Mutations in a minibinder against a Phytophthora CDC48 N-terminal subdomain protein

The starting design is a helical, 63-residue minibinder that lays its first helix across a Phytophthora protein containing a CDC48 N-terminal subdomain. All structures and binding effects here are computed, not measured, and may be mistaken.

Target: MPKRLSVAPALVDDGSTVSMERSAMEAMGITHGDVVLLAQGGRKTVALARIDASDEAQPEVARVSTIMRRNLRLNIGDDITVTGLGSDVPNGKFIRVLPIDDTVDKEMMGEGLFENYLQPYFADAFRPVQQGDLLLVCCQEGGPDVEFVVVETDPKPHCIVGPKTDIFYNGAPVSRQDVL

Starting design: SKEEIRDLKWFTLFFIKIDIRLAVKNSEEFKGLSKKEIEKLVQKYYNPFKEIISEIFDKLLYQ

The two are predicted to dock like this:
Amino acid sequence: MPKRLSVAPALVDDGSTVSMERSAMEAMGITHGDVVLLAQGGRKTVALARIDASDEAQPEVARVSTIMRRNLRLNIGDDITVTGLGSDVPNGKFIRVLPIDDTVDKEMMGEGLFENYLQPYFADAFRPVQQGDLLLVCCQEGGPDVEFVVVETDPKPHCIVGPKTDIFYNGAPVSRQDVL
Amino acid sequence: SKEEIRDLKWFTLFFIKIDIRLAVKNSEEFKGLSKKEIEKLVQKYYNPFKEIISEIFDKLLYQ
């Protein structure tokens, strides 16, 4: 049964997780580590559910990362619905991502995008991704953050990016206006 | 299955790293560290877990 929760900032601003109070998750039939669908206003994304173990946890609150709030066009205090997907989200065969043009310059393009951004971001990880979403990826070596758009997933419309998932990054950067 | 064991390995390691990051950010001992210093510290604490957890899962996968 989907539940409406109020959006709050994430304690750890990881773009793949959403945290909720334990009793709220139990009431929704969601366990720690389940994949969930977050939805508002016809927009949706996927995330891994985590228990909010902080002293400030509240039963009607979901902690949503900055980039996930941007993907769903949410403000702090807005409502979202959360739906458990359980094991229904398949492991991805591939994803295709392209950088947003205003977050990269010519010197950053090519194999450096993979080696300094995409490979570390997805290595040692288990990240659900939604086709159409932005990813905020931090540079391993302290360089600028880069945003990528997920232009394609196989299977569609979302998948888990794991160790066997191919990551395709060839192509021209995308205008931010084209993804808004 | 071996695929399920592999997925559980990476899921477990991913969540351990997030929990370590949360613990470091909440620690008064490490208050005031830069983003780079925090990530170095997270990796330092994560590496022993990765080593032990990987060894356990690899025995299950490749015996």

The binder's Phe11, Phe14 and Phe15 gather around target Leu48, flanked by a hydrogen bond from Asp7 to target Asn91 and a salt bridge from Asp19 to target Arg50. On the second helix, Lys35 and Lys50 pair with target Asp145 and Asp124. Each round mutates the parent sequence, the best design so far, which stays in place unless a variant improves on it.

Round 1. Asp7Leu/Phe14Trp/Phe15Trp alters the partner of target Asn91 and enlarges two rings resting on target Leu48. Predicted binding is much weaker than the parent's. No reliable pose emerges; crowding or the lost hydrogen bond could be responsible.

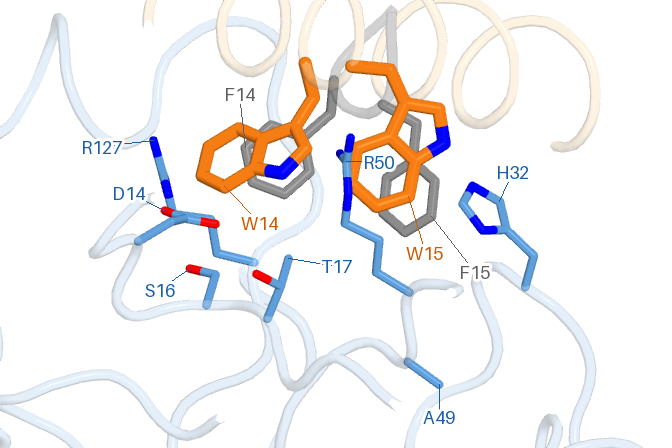
Phe14Trp and Phe15Trp near target Ser16, His32, Arg50 and Arg127, with old side chains gray, new ones orange and target residues blue. Each close-up shows one of several predicted models, with close polar atoms joined by dashes; the text goes by what most predictions agree on, which may be fewer bonds.

Round 2. Glu3Val/Phe11Trp/Ile18Met changes a residue grazing target Asn91, the ring on target Gly33, Leu48 and Phe126, and a contact with target Arg50. The set is strongly unfavorable for predicted binding. The variant cannot be placed with confidence, so the cause is unresolved.

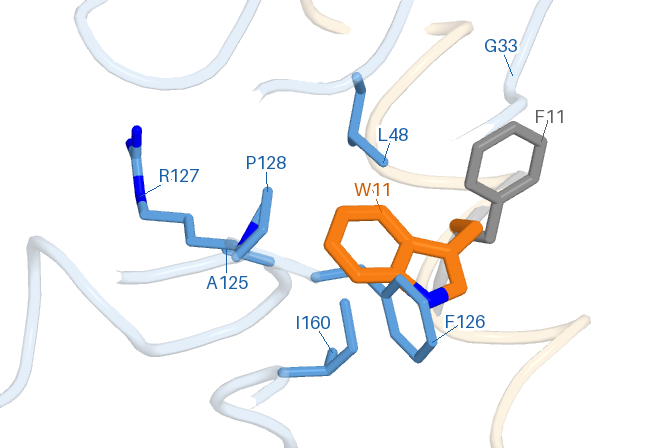
Phe11Trp, overlaid on the parent's pose, near target Gly33, Leu48 and Phe126.

Round 3. Asp7Tyr/Phe15Tyr puts tyrosines where the binder meets target Asn91 and Phe126, and target His32, Gly33, Leu48 and Arg50. The result is likely a far poorer binder. Its position is uncertain; bulk at 7 or a buried hydroxyl at 15 may fit badly.

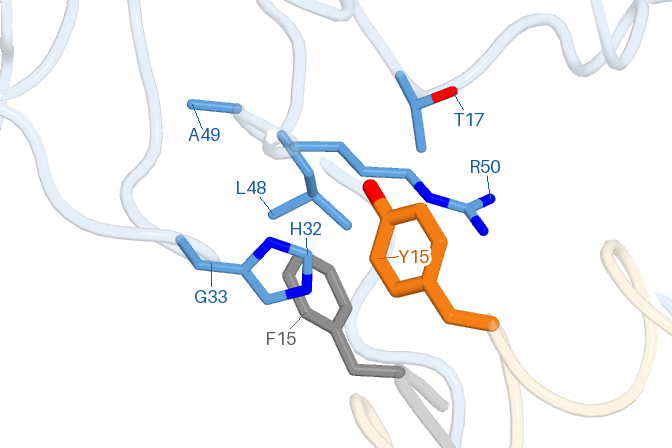
Phe15Tyr near target His32, Gly33, Leu48 and Arg50.

Round 4. Glu3Tyr/Phe11Trp replaces the glutamate at the edge of target Asn91 and the ring on target Gly33, Leu48 and Phe126. Introduced into the parent, it produces essentially no net change in computed binding. Both new residues hydrogen-bond to the target Gly33 backbone and touch target Phe126, but Trp11 trades target Leu48 for His32. Tryptophan can therefore fit here and is unlikely to explain round 2 alone.

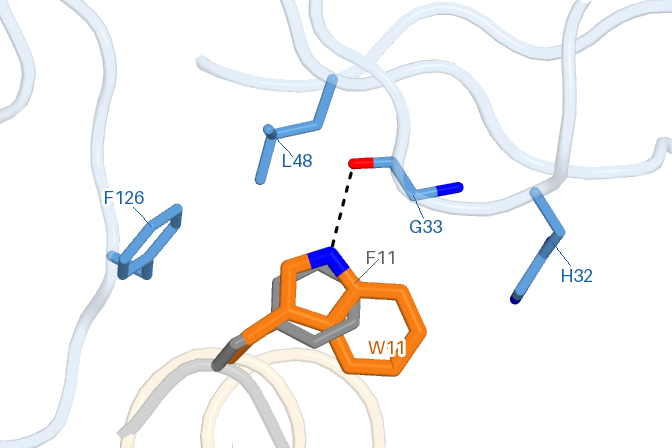
Phe11Trp with target His32, Gly33, Leu48 and Phe126.

Round 5. Phe11Gly/Leu22Arg removes the ring beside target Phe126 and puts a charge where leucine touches target Val12. Modelled binding falls far below the parent's, with no dependable pose. Glycine may leave a cavity and loosen the helix, while arginine may suit a nonpolar neighbor poorly.

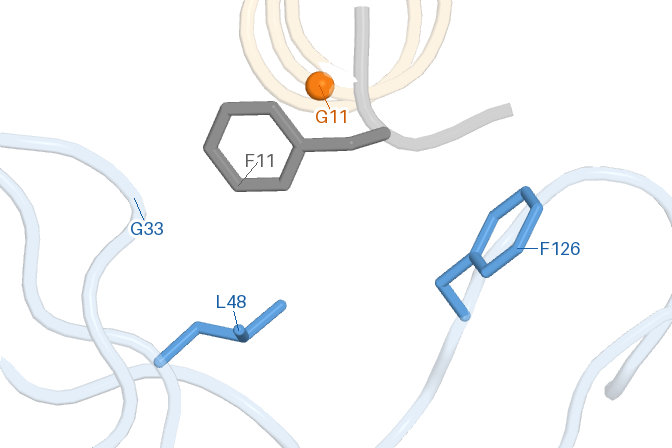
Phe11Gly near target Gly33, Leu48 and Phe126.

Round 6. Asp19Tyr/Arg21His replaces the salt-bridge partner of target Arg50 and a residue lying against target Val12. The pair is predicted to be highly unfavorable. The binding mode is unresolved, but tyrosine cannot supply the lost negative charge, a plausible cause.

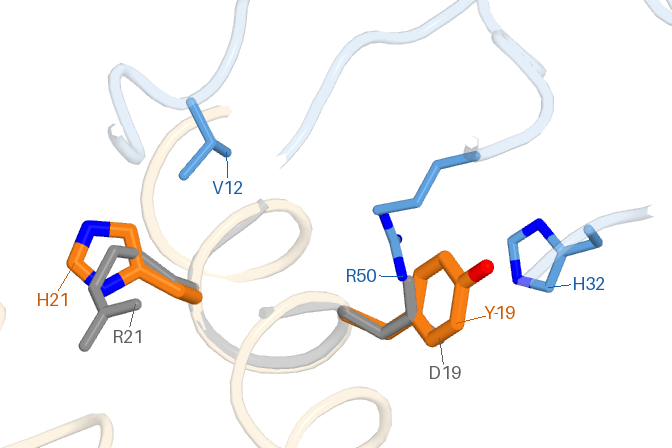
Asp19Tyr and Arg21His, overlaid on the parent's pose, near target Val12, His32 and Arg50.

Round 7. Arg6Gln/Asp7Ser/Asp19Tyr removes a positive charge close to target Lys164 and the aspartates that engage target Asn91 and Arg50. This is expected to be a much poorer binder, and it finds no convincing placement. Any relief of repulsion seems outweighed by the aspartate replacements.

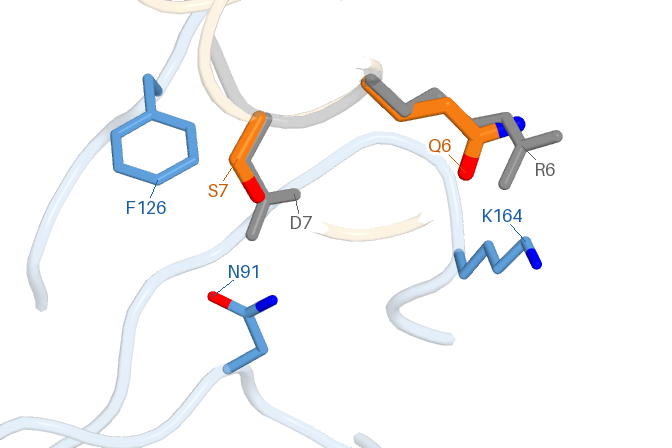
Arg6Gln and Asp7Ser, overlaid on the parent's pose, near target Asn91, Phe126 and Lys164.

Round 8. Asp7Ile/Leu22Arg changes the residues facing target Asn91 and Val12. It produces a large predicted loss in binding and leaves the pose in doubt. Isoleucine cannot hydrogen-bond through its side chain, though Leu22Arg, shared with round 5, is equally suspect.

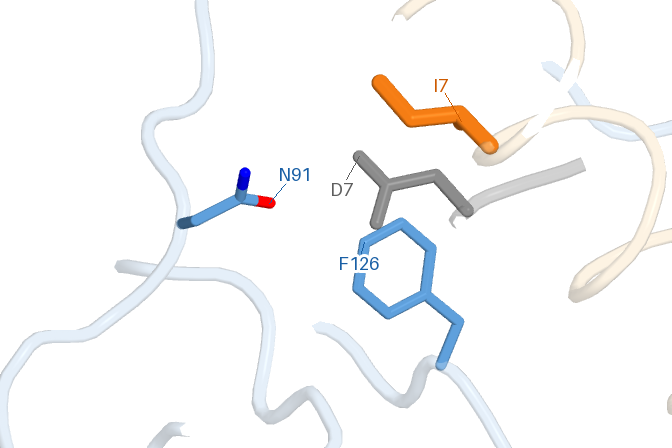
Asp7Ile beside target Asn91 and Phe126.

Round 9. Asp7Asn/Phe11Ile neutralizes the partner of target Asn91 and shrinks the side chain on target Gly33, Leu48 and Phe126. Predicted binding is much stronger, and the variant becomes the parent sequence. Asn7 keeps both of the aspartate's contacts, while Ile11 retains only target Phe126. The binder's Trp10 now also reaches Phe126, and its Ile18 reaches target Val12 and Asp14. The helix may seat better with less bulk and charge, but neither mutation can be credited alone.

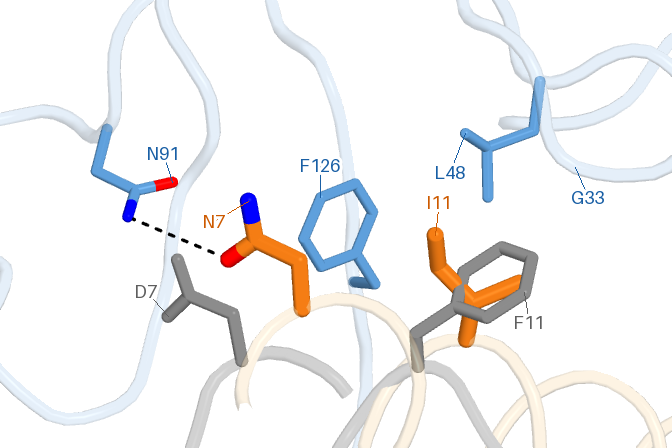
Asp7Asn and Phe11Ile with target Gly33, Leu48, Asn91 and Phe126.

Round 10. Glu3Ile/Phe15Trp/Asp19Ala replaces a glutamate now hydrogen-bonded to target Asn91 and two residues contacting target Arg50. The combination is very unfavorable for computed binding. No trustworthy pose results, perhaps because two polar links vanish as the central ring grows.

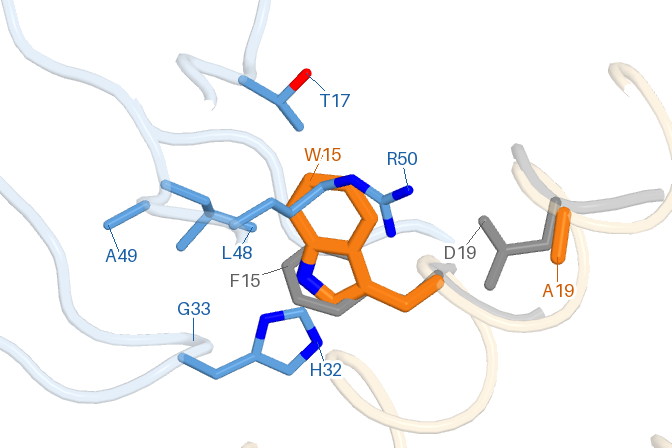
Phe15Trp and Asp19Ala, overlaid on the parent's pose, near target His32, Leu48 and Arg50.

Round 11. Phe14His/Tyr46Phe changes the ring among target Asp14, Ser16, Leu48 and Ala125 to Arg127, and removes a hydroxyl bonded to target Asp124. The variant is likely a better binder and is carried forward. His14 gives up target Ser16 and Leu48 but hydrogen-bonds to target Asp14 and the Phe126 backbone, suggesting that this partly polar site suits a polar ring. Phe46 still rests on target Asp124, and Ile11 gains target Leu48. The two mutations' shares are unknown.

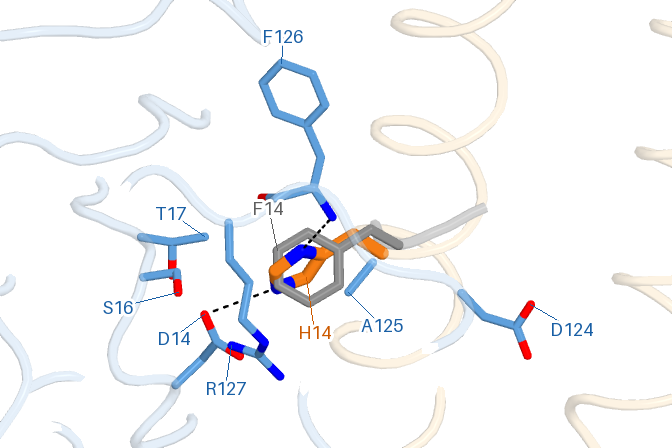
Phe14His with target Asp14, Ala125, Phe126 and Arg127.

Round 12. Arg21Ala/Glu39Phe trims a contact with target Val12 and replaces a second-helix glutamate that has no consistent target partner. It leaves predicted binding about unchanged. Phe39 lies against target Cys138, Cys139 and Gln140, while Ala21 hardly reaches target Val12, so a gain and a loss may cancel.

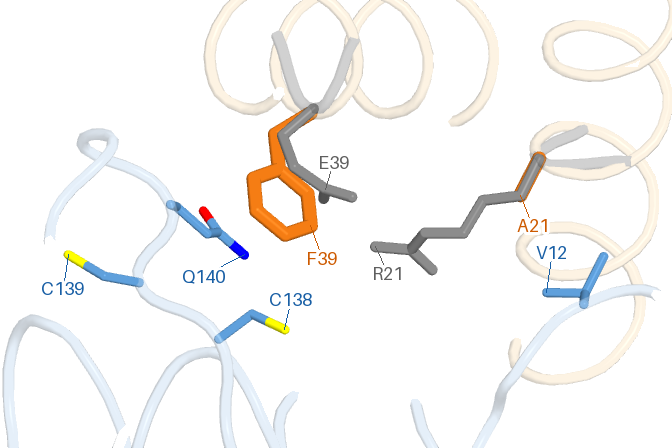
Arg21Ala and Glu39Phe with target Val12, Cys138, Cys139 and Gln140.

Round 13. Trp10Leu/Phe15Thr/Phe46Tyr alters the ring on target Asp124, Phe126 and Pro163, the ring between target His32 and Leu48, and another contact with target Asp124. Modelled binding is on par with the parent's. Leu10 keeps the tryptophan's partners, Thr15 holds only target His32 and Arg50, and Tyr46 merely skims target Asp124. Neither 10 nor 15 appears to require an aromatic residue.

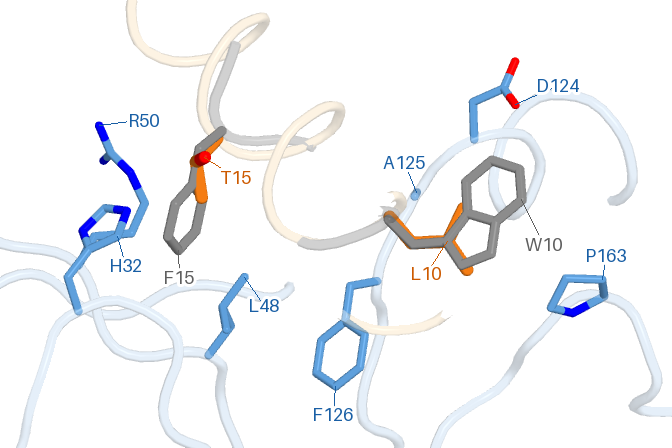
Trp10Leu and Phe15Thr with target His32, Leu48, Arg50, Phe126 and Pro163.

Round 14. Phe15Ile/Asp19Ser changes two neighbors of target Arg50, the central ring and the salt-bridging aspartate. The pair is markedly unfavorable for predicted binding, and no pose is well supported. Since a smaller residue at 15 was tolerated in round 13, the missing charge is the likelier cause.

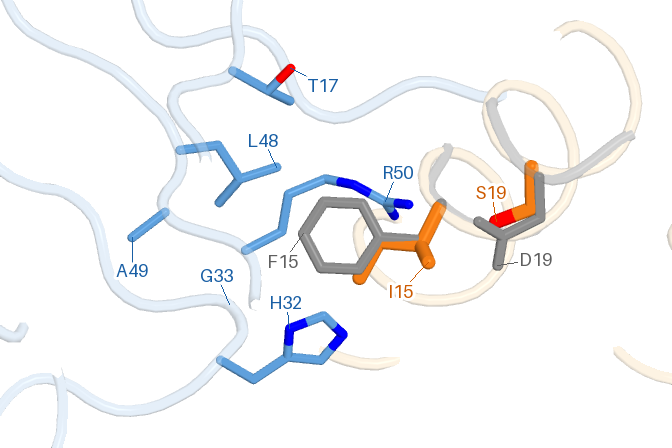
Phe15Ile and Asp19Ser, overlaid on the parent's pose, near target His32, Leu48 and Arg50.

Round 15. Leu13Phe/Asp19Ser/Lys35Arg changes a marginal contact with target Asp124 and the residues paired with target Arg50 and Asp145. The variant is likely a far poorer binder, with no settled placement. Arginine preserves the charge at 35, so suspicion again falls on losing Asp19.

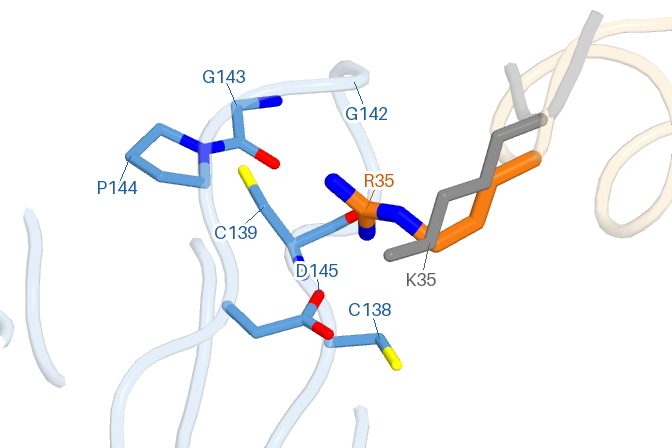
Lys35Arg, overlaid on the parent's pose, near target Cys138, Gly142 and Asp145.

Round 16. Trp10Gln/Glu39Phe/Leu41Val replaces the ring on target Asp124, Phe126 and Pro163 and two residues without lasting target contacts. It produces a predicted gain in binding and becomes the parent sequence. Gln10 hydrogen-bonds to the target Ala125 backbone while keeping Phe126 and Pro163. Phe39 covers target Cys138 to Gln140, Val41 stays off the interface, and the binder's Arg21 gains a salt bridge to target Asp14. Adding Phe39 while keeping Arg21 may help, although no mutation is isolated.

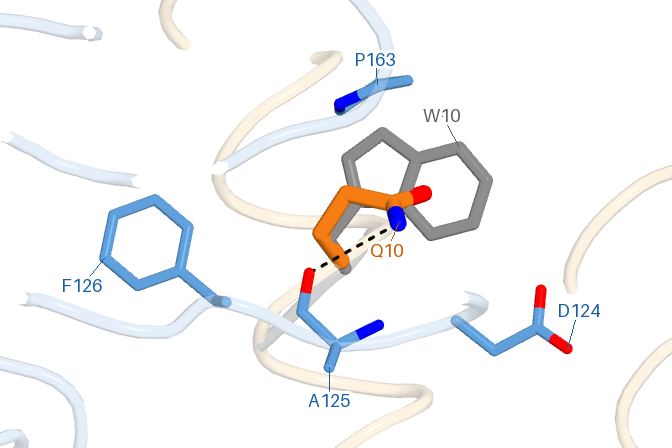
Trp10Gln with target Asp124, Ala125, Phe126 and Pro163.

Round 17. Gln10Met/Leu22Met replaces the glutamine bonded to target Ala125 and the leucine on target Val12. Computed binding matches the parent's fairly closely. Met10 touches target Asp124, Phe126 and Pro163, and Met22 spans target Leu11 and Val12. Extra packing may offset the lost hydrogen bond, which seems dispensable.

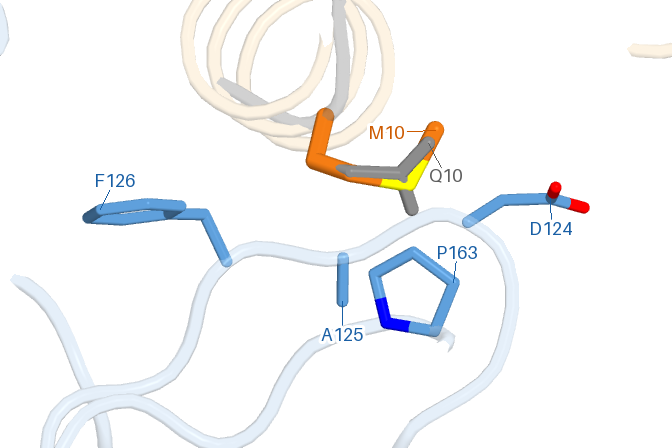
Gln10Met with target Asp124, Ala125, Phe126 and Pro163.

The best design overall is that of round 16, Asp7Asn/Trp10Gln/Phe11Ile/Phe14His/Glu39Phe/Leu41Val/Tyr46Phe. It has a confidently modelled interface and is predicted to bind far better than the starting design.

Final design: SKEEIRNLKQITLHFIKIDIRLAVKNSEEFKGLSKKEIFKVVQKYFNPFKEIISEIFDKLLYQ

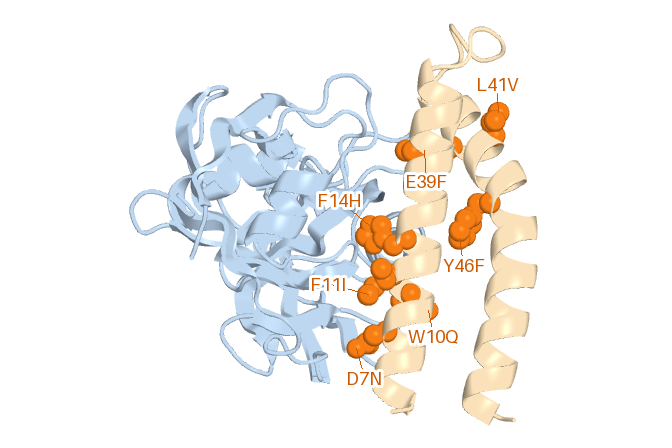
The final complex, with the target pale blue, the binder pale orange and side chains that differ from the start as orange spheres.

The predictions favor a first helix that combines moderate bulk with well-placed polar groups. Around target Phe126, they favor asparagine at binder position 7 to bond with target Asn91, isoleucine at 11, and histidine at 14 to reach target Asp14. Position 10 accepts glutamine, methionine or leucine. Further along, the preferred arrangement has Phe15 on target Leu48, Asp19 paired with target Arg50, Arg21 beside target Asp14, and nonpolar residues at 18 and 22 against target Val12. The second helix adds Phe39 on target Cys138 to Gln140, Phe46 on target Asp124, and lysines at 35, 36 and 50 opposite target Asp145, Glu141 and Asp124.

The predictions argue most consistently against replacing Asp19. They also disfavor arginine at 22, tryptophan or tyrosine at 15, and hydrophobic residues or serine at 7. Every mutation was made alongside others, so these preferences remain inferences.